Designing a nanobody against a MazF-family toxin

This site on the MazF-family toxin of Lentilactobacillus kisonensis posed a problem of mixed chemistry. Aromatic and aliphatic side chains lay among arginines and glutamates, spread over strands, helices and loops. A binder had to cover the nonpolar surface without depriving the nearby polar groups of partners. All structures and binding outcomes here came from computation, and nothing was measured.

Target sequence: MTASMKKNDVGLAYVEFDDGSGGKRRPVLIVEDRGSYYATFSITTKFSSKSKRIQSIYFEIHEWAASGLRRPSWIDVGHVVRLEKTIKIQYIGKLQINDAQRFLKFLKEHYPNNIES

Starting nanobody: QVQLQESGGGLVQAGGSLRLSCKASGITFSRYQTTWYRQAPGKERELVALINIYGSTKTVDSVKGRFTISRDNVQNTVYLEMNNLKPEDTAVYYCNAIYPYPLSDYWGQGTQVTVSS

Here is the predicted structure of the unmutated complex.
Amino acid sequence: MTASMKKNDVGLAYVEFDDGSGGKRRPVLIVEDRGSYYATFSITTKFSSKSKRIQSIYFEIHEWAASGLRRPSWIDVGHVVRLEKTIKIQYIGKLQINDAQRFLKFLKEHYPNNIES
Amino acid sequence: QVQLQESGGGLVQAGGSLRLSCKASGITFSRYQTTWYRQAPGKERELVALINIYGSTKTVDSVKGRFTISRDNVQNTVYLEMNNLKPEDTAVYYCNAIYPYPLSDYWGQGTQVTVSS
């Protein structure tokens, strides 16, 4: 696919499992175009089976269907995935405005200042 | 000022072992996803192993079972333990740290690993 992705777009891309045993196509949220790659967050439907610590940094998408997702879904901000621009990303939608506003607030609350000064 | 410094590279015989270190100043590794990359002459830089902010790790198939990534939060250091080294592991190894919000991305200068037959 040659179309450029934008911040808050939702796409489908091949993402390897954490243990390196393979992967599958799954939704990702485009965070930033870094020139040679897109920085993305994984989107998952697996929330209730995660520890409380992991759940605390998952963001619930309220309008997931309008964003092109088929099931209730969460953004995993603890897992940044680099997708080289040569990797095919299928556009399926974008984060809706109310969810995008809530997400920015969530990020500011959970990641205030990461550099000590 | 953020700095990542790799060490532990060198010349080693095939079948041997090395332990690479990436020591950080200006950031706390436990809040970052850290990745080891390598680049052989004439090749593109490739991911070797990562450790996310949850402490979960991933290694690529070509080094699975031979390389292990770990993090020491007390010493603020990420390691790559490399065993059963092969000549094709010869490369400059780079440490990368990425923080999800605001998106912050840091690289070390690299350390040379040379595996002789």
């Amino acid at each position: 696919m040659t179309a450029s992705m934008k911040k808050n777009d939702v796409g489908l891309a091949y993402v390897e499992f954490d243990d390196g045993s393979g992967g599958k196509r799954r939704p990702v949220l485009i965070v930033e175009d870094r020139g040679s790659y897109y920085a993305t967050f994984s989107i998952t439907t697996k929330f209730s089976s995660k520890s409380k610590r992991i759940q605390s940094i998952y963001f619930e998408i309220h309008e997931w269907a309008a964003s092109g997702l088929r099931r209730p879904s969460w953004i995993d901000v603890g897992h940044v995935v680099r997708l080289e621009k040569t990797i095919k990303i299928q556009y399926i939608g974008k984060l809706q405005i109310n969810d995008a506003q809530r997400f920015l607030k969530f990020l500011k609350e959970h990641y205030p200042n990461n550099i000590e000064s | 000022q953020v700095q990542l410094q790799e060490s532990g590279g060198g010349l080693v015989q095939a079948g041997g072992s090395l332990r690479l270190s990436c020591k950080a100043s200006g950031i706390t590794f436990s809040r970052y996803q850290t990745t080891w990359y390598r680049q052989a002459p004439g090749k593109e830089r490739e991911l070797v192993a990562l450790i996310n902010i949850y402490g979960s790790t991933k290694t690529v198939d070509s080094v699975k079972g031979r390389f292990t990534i770990s993090r020491d939060n007390v010493q603020n250091t990420v390691y790559l333990e490399m065993n059963n080294l092969k000549p094709e592991d010869t490369a400059v190894y780079y440490c990368n740290a990425i923080y999800p919000y605001p998106l912050s991305d840091y690289w070390g200068q690299g350390t040379q690993v040379t595996v002789s037959s």

Numbering runs sequentially along each chain and follows no antibody scheme. Of the starting nanobody's three binding loops, CDR1 met target Val80, CDR2 lay against target Ile57 and Gly78, and CDR3 reached from target Tyr111 to Arg34 and Arg82. Each variant was made from the best design so far, called the parent, and compared with it.

1. The G26T+N96R variant was predicted to bind the target worse than the parent. In the parent, binder Asn96 in CDR3 hydrogen-bonded to target Arg82, while Gly26 in CDR1 only grazed target Ile115. The variant could not be placed reliably, so its contacts were unknown. An arginine facing another arginine could plausibly have replaced a hydrogen bond with repulsion, but the two mutations were not tested separately. Both were dropped.

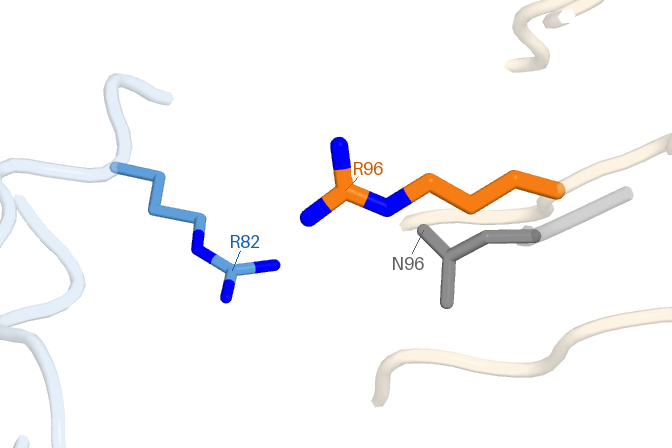
N96R beside target Arg82, with the old side chain gray, the new one orange and the target's residues blue. The close-ups each come from a single predicted structure, whose polar contacts are dashed; the description keeps to bonds found in a majority of the models.

2. The I53L variant did essentially nothing to predicted binding. Binder Ile53 in CDR2 had rested against target Ile57 and Gly78. Leucine kept Gly78 and exchanged Ile57 for Tyr111, while binder Pro100 traded target Tyr111 for Val80. Moving the side chain's branch point apparently swapped contacts of similar value, and the parent stayed.

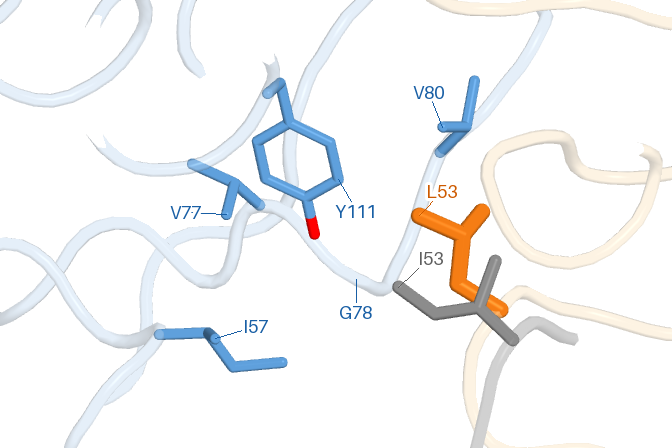
I53L with target Ile57, Gly78 and Tyr111.

3. For the L103V variant, predicted affinity improved greatly. Like leucine, the shorter valine in CDR3 sat against target Glu32, Arg34 and Ala39, but its backbone also hydrogen-bonded to Arg34. Farther away, binder Leu47 and Leu50 gained target Phe17, binder Lys58 shifted its packing from target Glu16 and Asp18 to His79, and binder Tyr101 lost target Lys108. A smaller residue may have let the whole nanobody settle more snugly. This variant became the parent.

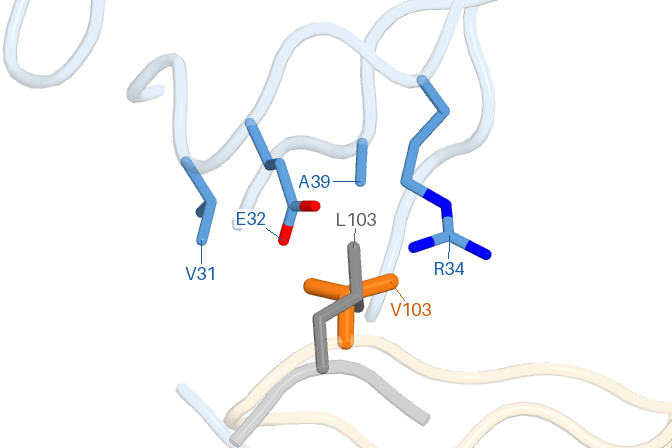
L103V with target Glu32, Arg34 and Ala39.

4. The I27Y variant was modelled as a weaker binder than its parent. Neither side chain at this CDR1 position held a lasting contact with the target, and the only loss was distant, between binder Tyr54 and target Ile54. The contacts did not readily explain the decline. Ile27 stayed.

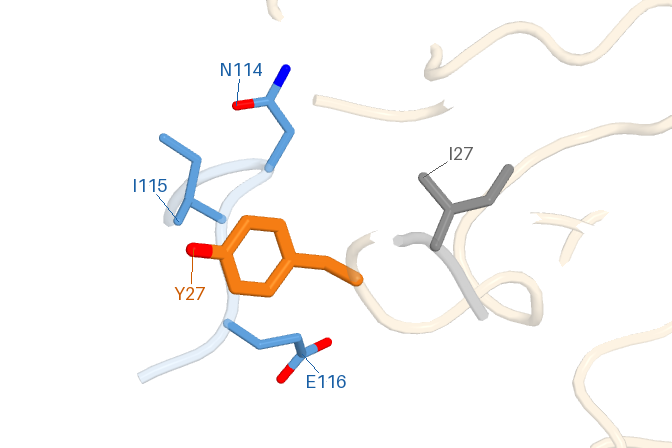
I27Y with target Asn114, Ile115 and Glu116.

5. What the N52H+D105T variant did to predicted binding was reduce it sharply. Binder Asp105 in CDR3 had formed salt bridges with target Arg34 and Arg82 and a hydrogen bond with target Tyr37. Neutral threonine merely brushed Arg34 and Tyr37. In CDR2, His52 lay against target His79, where asparagine had only skimmed Gly78, but binder Leu47, Leu50 and Val60 all lost target Phe17. Losing the charge pairing was the likeliest cause, though histidine may have contributed. Neither was kept.

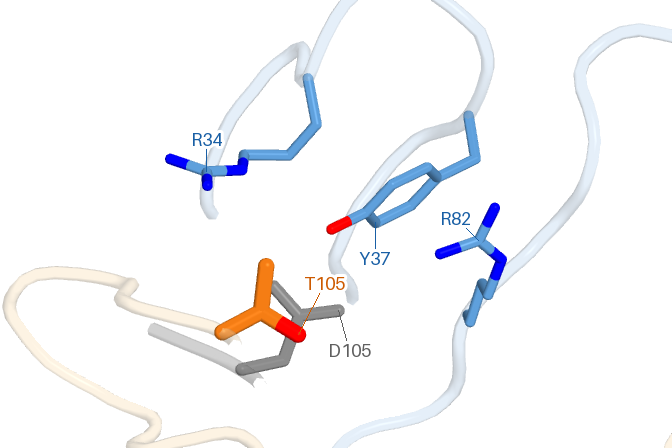
D105T with target Arg34, Tyr37 and Arg82.

6. For the S104I+Y106F variant, computed affinity declined. Both CDR3 positions were peripheral: residue 104 made only glancing contact around target Arg34 before and after, and neither ring at 106 engaged the target consistently. Binder Lys58 lost target His79, but the contacts offered no clear cause. The parent was retained.

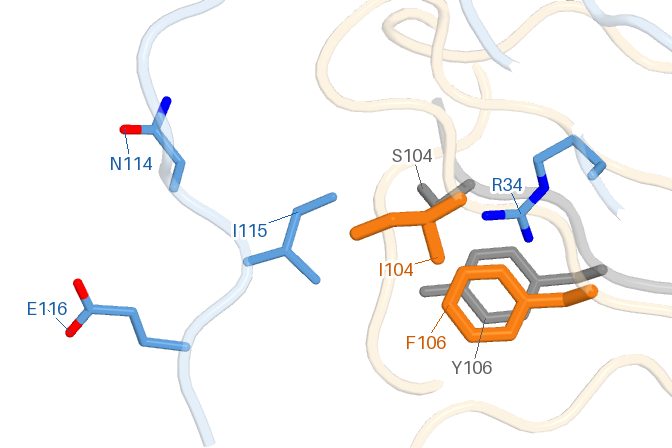
S104I+Y106F with target Arg34, Asn114 and Ile115.

7. The T59I variant was expected to bind about as well as the parent. Binder Thr59 in CDR2 had a faint contact with target Phe17, which isoleucine did not maintain. Binder Asn52 and Tyr54 gained hydrogen bonds to target Gly78 and Arg53, respectively, while Tyr54 lost packing against target Ile54 and Gly78. Gains and losses seemed to cancel, and Thr59 stayed.

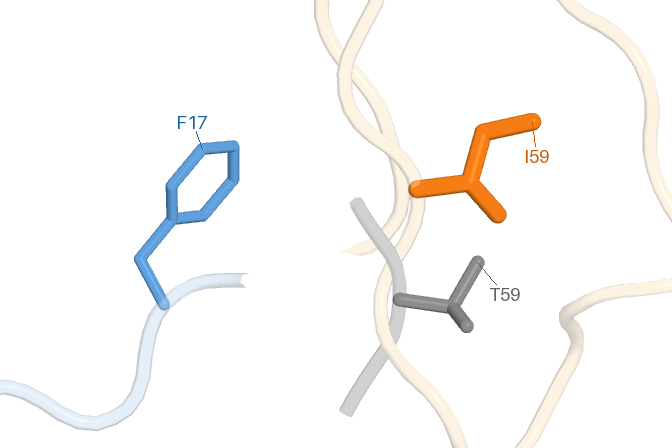
T59I with target Phe17.

8. The Y99P+D105Y variant cut predicted binding severely. In the parent's CDR3, Tyr99 lay against target Tyr111 and Asn114, and Asp105 paired with target Arg34 and Arg82. No trustworthy arrangement emerged for the variant. Proline removed an aromatic ring and restricted the backbone, while tyrosine put bulk in place of a negative charge. Either could have been damaging, although this was another large loss involving Asp105. Both were discarded.

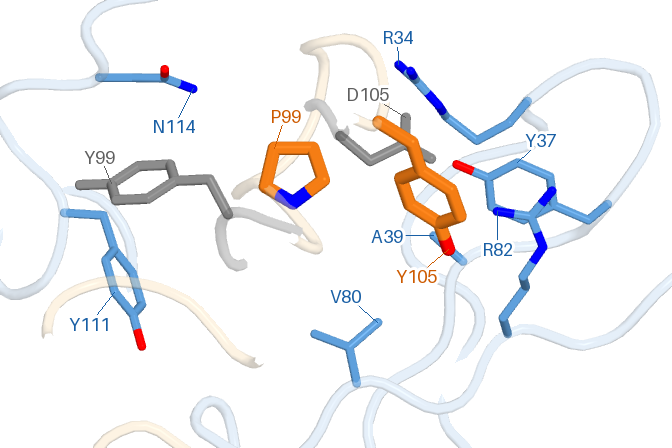
Y99P+D105Y laid onto the parent's pose, with target Arg34, Tyr37, Arg82, Tyr111 and Asn114.

9. For the I98L+V103F variant, modelled affinity fell. In CDR3, Leu98 preserved isoleucine's contact with target Val80. Phe103 reached target Tyr37 but gave up Glu32 and the backbone hydrogen bond to Arg34. The nanobody shifted, gaining hydrogen bonds elsewhere while its Leu47 and Leu50 left target Phe17. Together with L103V, this suggested limited room at position 103, though a cost from Leu98 could not be excluded. The parent stayed.

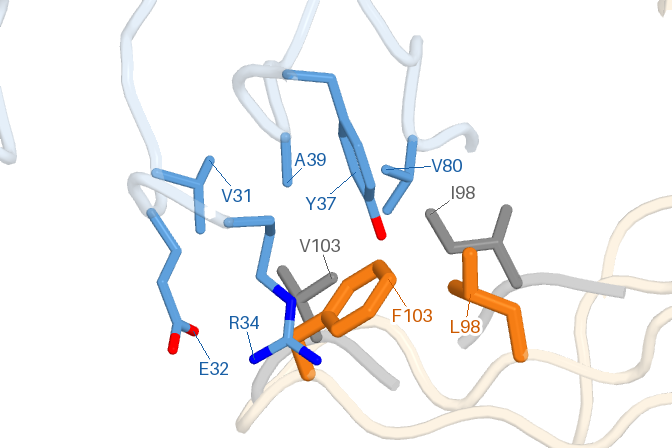
I98L+V103F with target Glu32, Arg34, Tyr37, Ala39 and Val80.

10. The Y54T+P102V variant was predicted to bind far worse. Binder Tyr54 in CDR2 had covered target Ile54, Ile57 and Gly78 and hydrogen-bonded to Asp76, whereas Pro102 in CDR3 scarcely met target Tyr111 and Asn114. The variant's placement was too uncertain to assign contacts. Threonine probably lacked tyrosine's reach, and removing proline may also have loosened CDR3. Neither was carried forward.

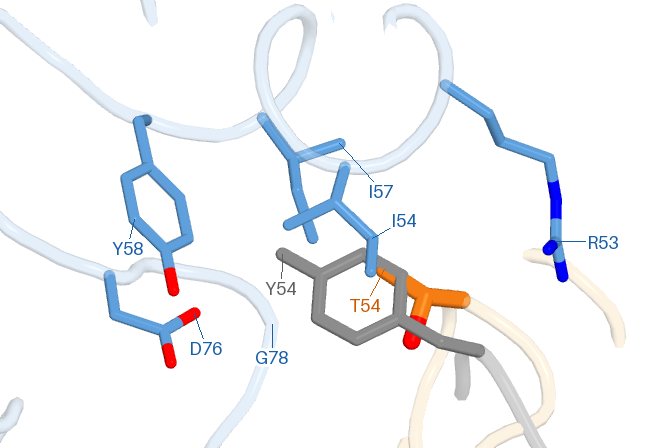
Y54T with target Ile54, Ile57, Asp76 and Gly78.

11. The T59V+Y101W variant left predicted binding essentially unchanged. Binder Tyr101 in CDR3 had contacted target Leu107 and Tyr111, and tryptophan added Leu104 and Lys108. Binder Val59, like threonine, hardly reached target Phe17. Elsewhere, binder Val60 gained target Glu16 and binder Lys58 lost target His79. Wider contact from a larger ring brought no evident net benefit, so the parent remained.

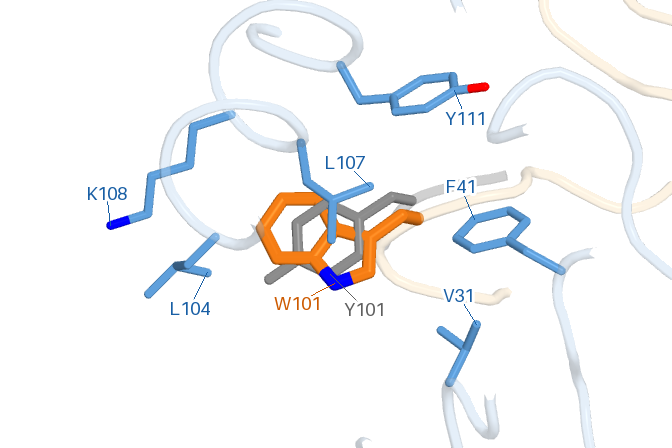
Y101W with target Leu104, Leu107, Lys108 and Tyr111.

12. For the Q33E variant, predicted affinity dropped steeply. Binder Gln33 in CDR1 had lain against target Val80 and hydrogen-bonded to its backbone. Glutamate bonded to target His79 instead, and the nanobody moved, taking its Leu47 and Leu50 off target Phe17. Glutamate has nearly glutamine's shape, but it is charged and lacks the amide's hydrogen-bond donor. This single mutation therefore suggested that the neutral amide helped position the binder. Gln33 stayed.

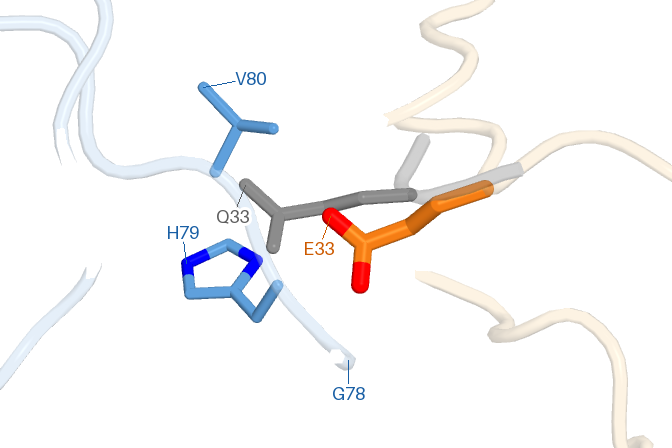
Q33E with target Gly78, His79 and Val80.

13. The I53Q+Y101S variant was predicted to bind the target better. Binder Ile53 had touched target Gly78 and Tyr111 in this parent; glutamine stayed against Tyr111 and added a hydrogen bond to it. Binder Ser101 kept target Leu107 but released Tyr111. Binder Arg31 gained a salt bridge to target Glu116, and binder Asn52 gained hydrogen bonds to target Gly78 and His79. These polar gains may have outweighed the loss of some binder Tyr54 packing and of Val103's backbone bond to target Arg34. Neither mutation could be credited alone, and both entered the new parent.

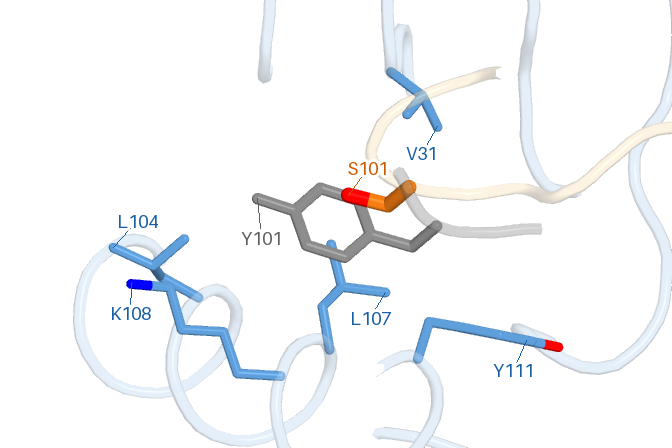
Y101S with target Leu104, Leu107 and Tyr111.

14. The effect of the I27T+N52F variant was to reduce computed binding. Binder Phe52 still lay against target His79, but its ring could not reproduce asparagine's hydrogen bonds to that residue and the Gly78 backbone. Binder Thr27 bonded to target Asn114, where isoleucine had only grazed Glu116, and binder Arg31 lost its salt bridge to target Glu116. The missing bonds at position 52 were a plausible cause, though not an isolated one. Both mutations were dropped.

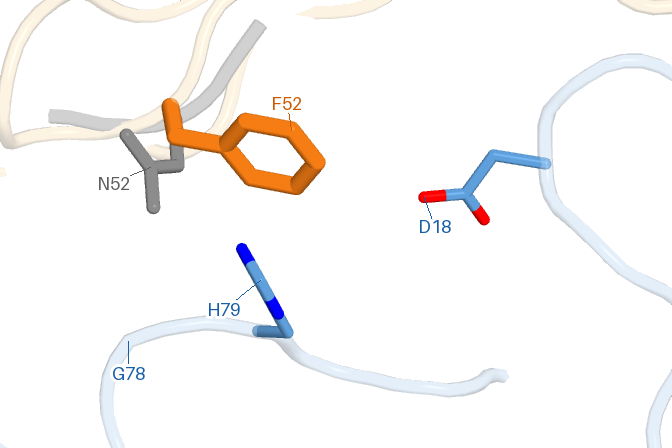
N52F with target Asp18, Gly78 and His79.

15. For the R31Q+Q53K variant, predicted affinity improved. In CDR1, Gln31 gave up arginine's salt bridge to target Glu116 and settled against Ile115, as did the binder's neighboring Tyr32. In CDR2, Lys53 stayed against target Tyr111 but hydrogen-bonded to the His110 backbone instead, and binder Asn52 and Tyr54 gained packing against target Gly78. Lysine may have suited this spot because its long chain can lie along a ring while its amine reaches a carbonyl. The pair, whose effects were not separated, passed into the new parent.

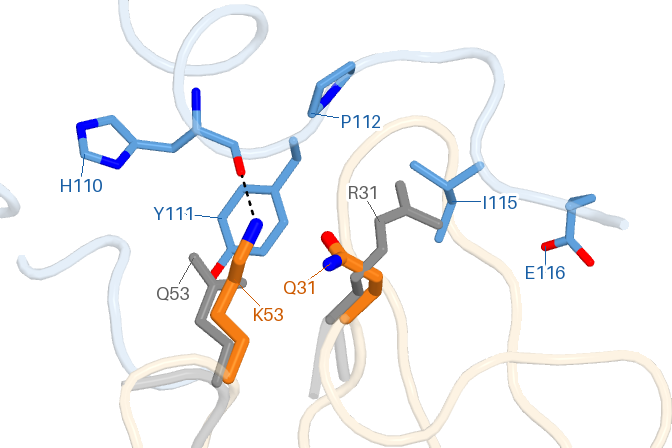
R31Q+Q53K with target His110, Tyr111, Ile115 and Glu116.

16. The N52D variant was expected to bind worse than the parent. Binder Asp52 still touched target Gly78 but lost asparagine's hydrogen bonds to that backbone and to His79. Binder Leu47 and Lys58 also lost target Phe17. As with Q33E, an acid failed to substitute for an amide of similar shape, probably because it could not donate a hydrogen bond, a limitation shared by Phe52. Asn52 stayed.

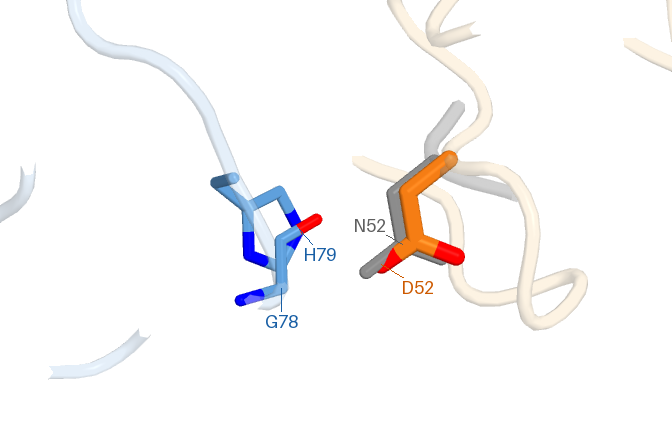
N52D with target Gly78 and His79.

The best design overall was variant 15, which carried R31Q+I53K+Y101S+L103V relative to the start. It was predicted to bind far better than the starting nanobody, and its interface was modelled with confidence.

Final sequence: QVQLQESGGGLVQAGGSLRLSCKASGITFSQYQTTWYRQAPGKERELVALINKYGSTKTVDSVKGRFTISRDNVQNTVYLEMNNLKPEDTAVYYCNAIYPSPVSDYWGQGTQVTVSS

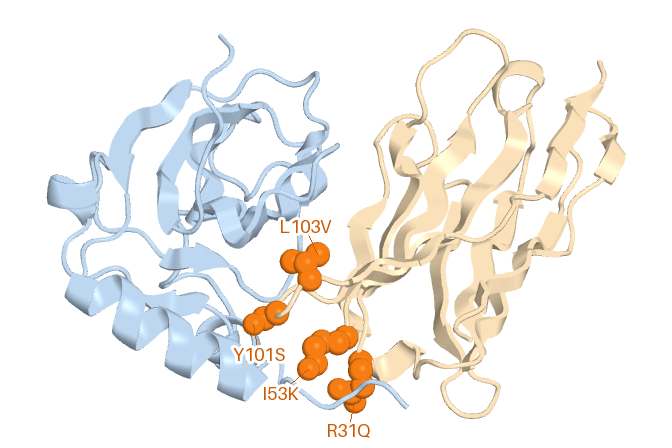
The whole final complex, with the target pale blue, the binder pale orange and the side chains that differ from the start as orange spheres.

For this target, the predictions favored neutral amides at binder positions 33 and 52, hydrogen-bonding along target Gly78 to Val80, and a compact valine at 103 against target Glu32, Arg34 and Ala39. Single mutations supported each of these choices. Paired mutations suggested, less firmly, keeping an acid at binder 105 near target Arg82 and Tyr37, and keeping tyrosines at binder 54 and 99. They also favored a long hydrogen-bond donor at binder 53 beside target His110 and Tyr111, accompanied by binder Gln31 and Ser101. Contact of binder Leu47 and Leu50 with target Phe17 appeared with the largest gain and eroded in several predicted losses, so it seemed worth preserving.

The predictions argued against acids at binder positions 33 and 52 and, more tentatively, against aromatic bulk at 52 or 103, arginine at 96, proline at 99, and loss of Pro102 or the charge at 105. Larger hydrophobic side chains at the edge of the interface brought no predicted gain, so the favored binder was one with close fit and well-placed hydrogen bonds.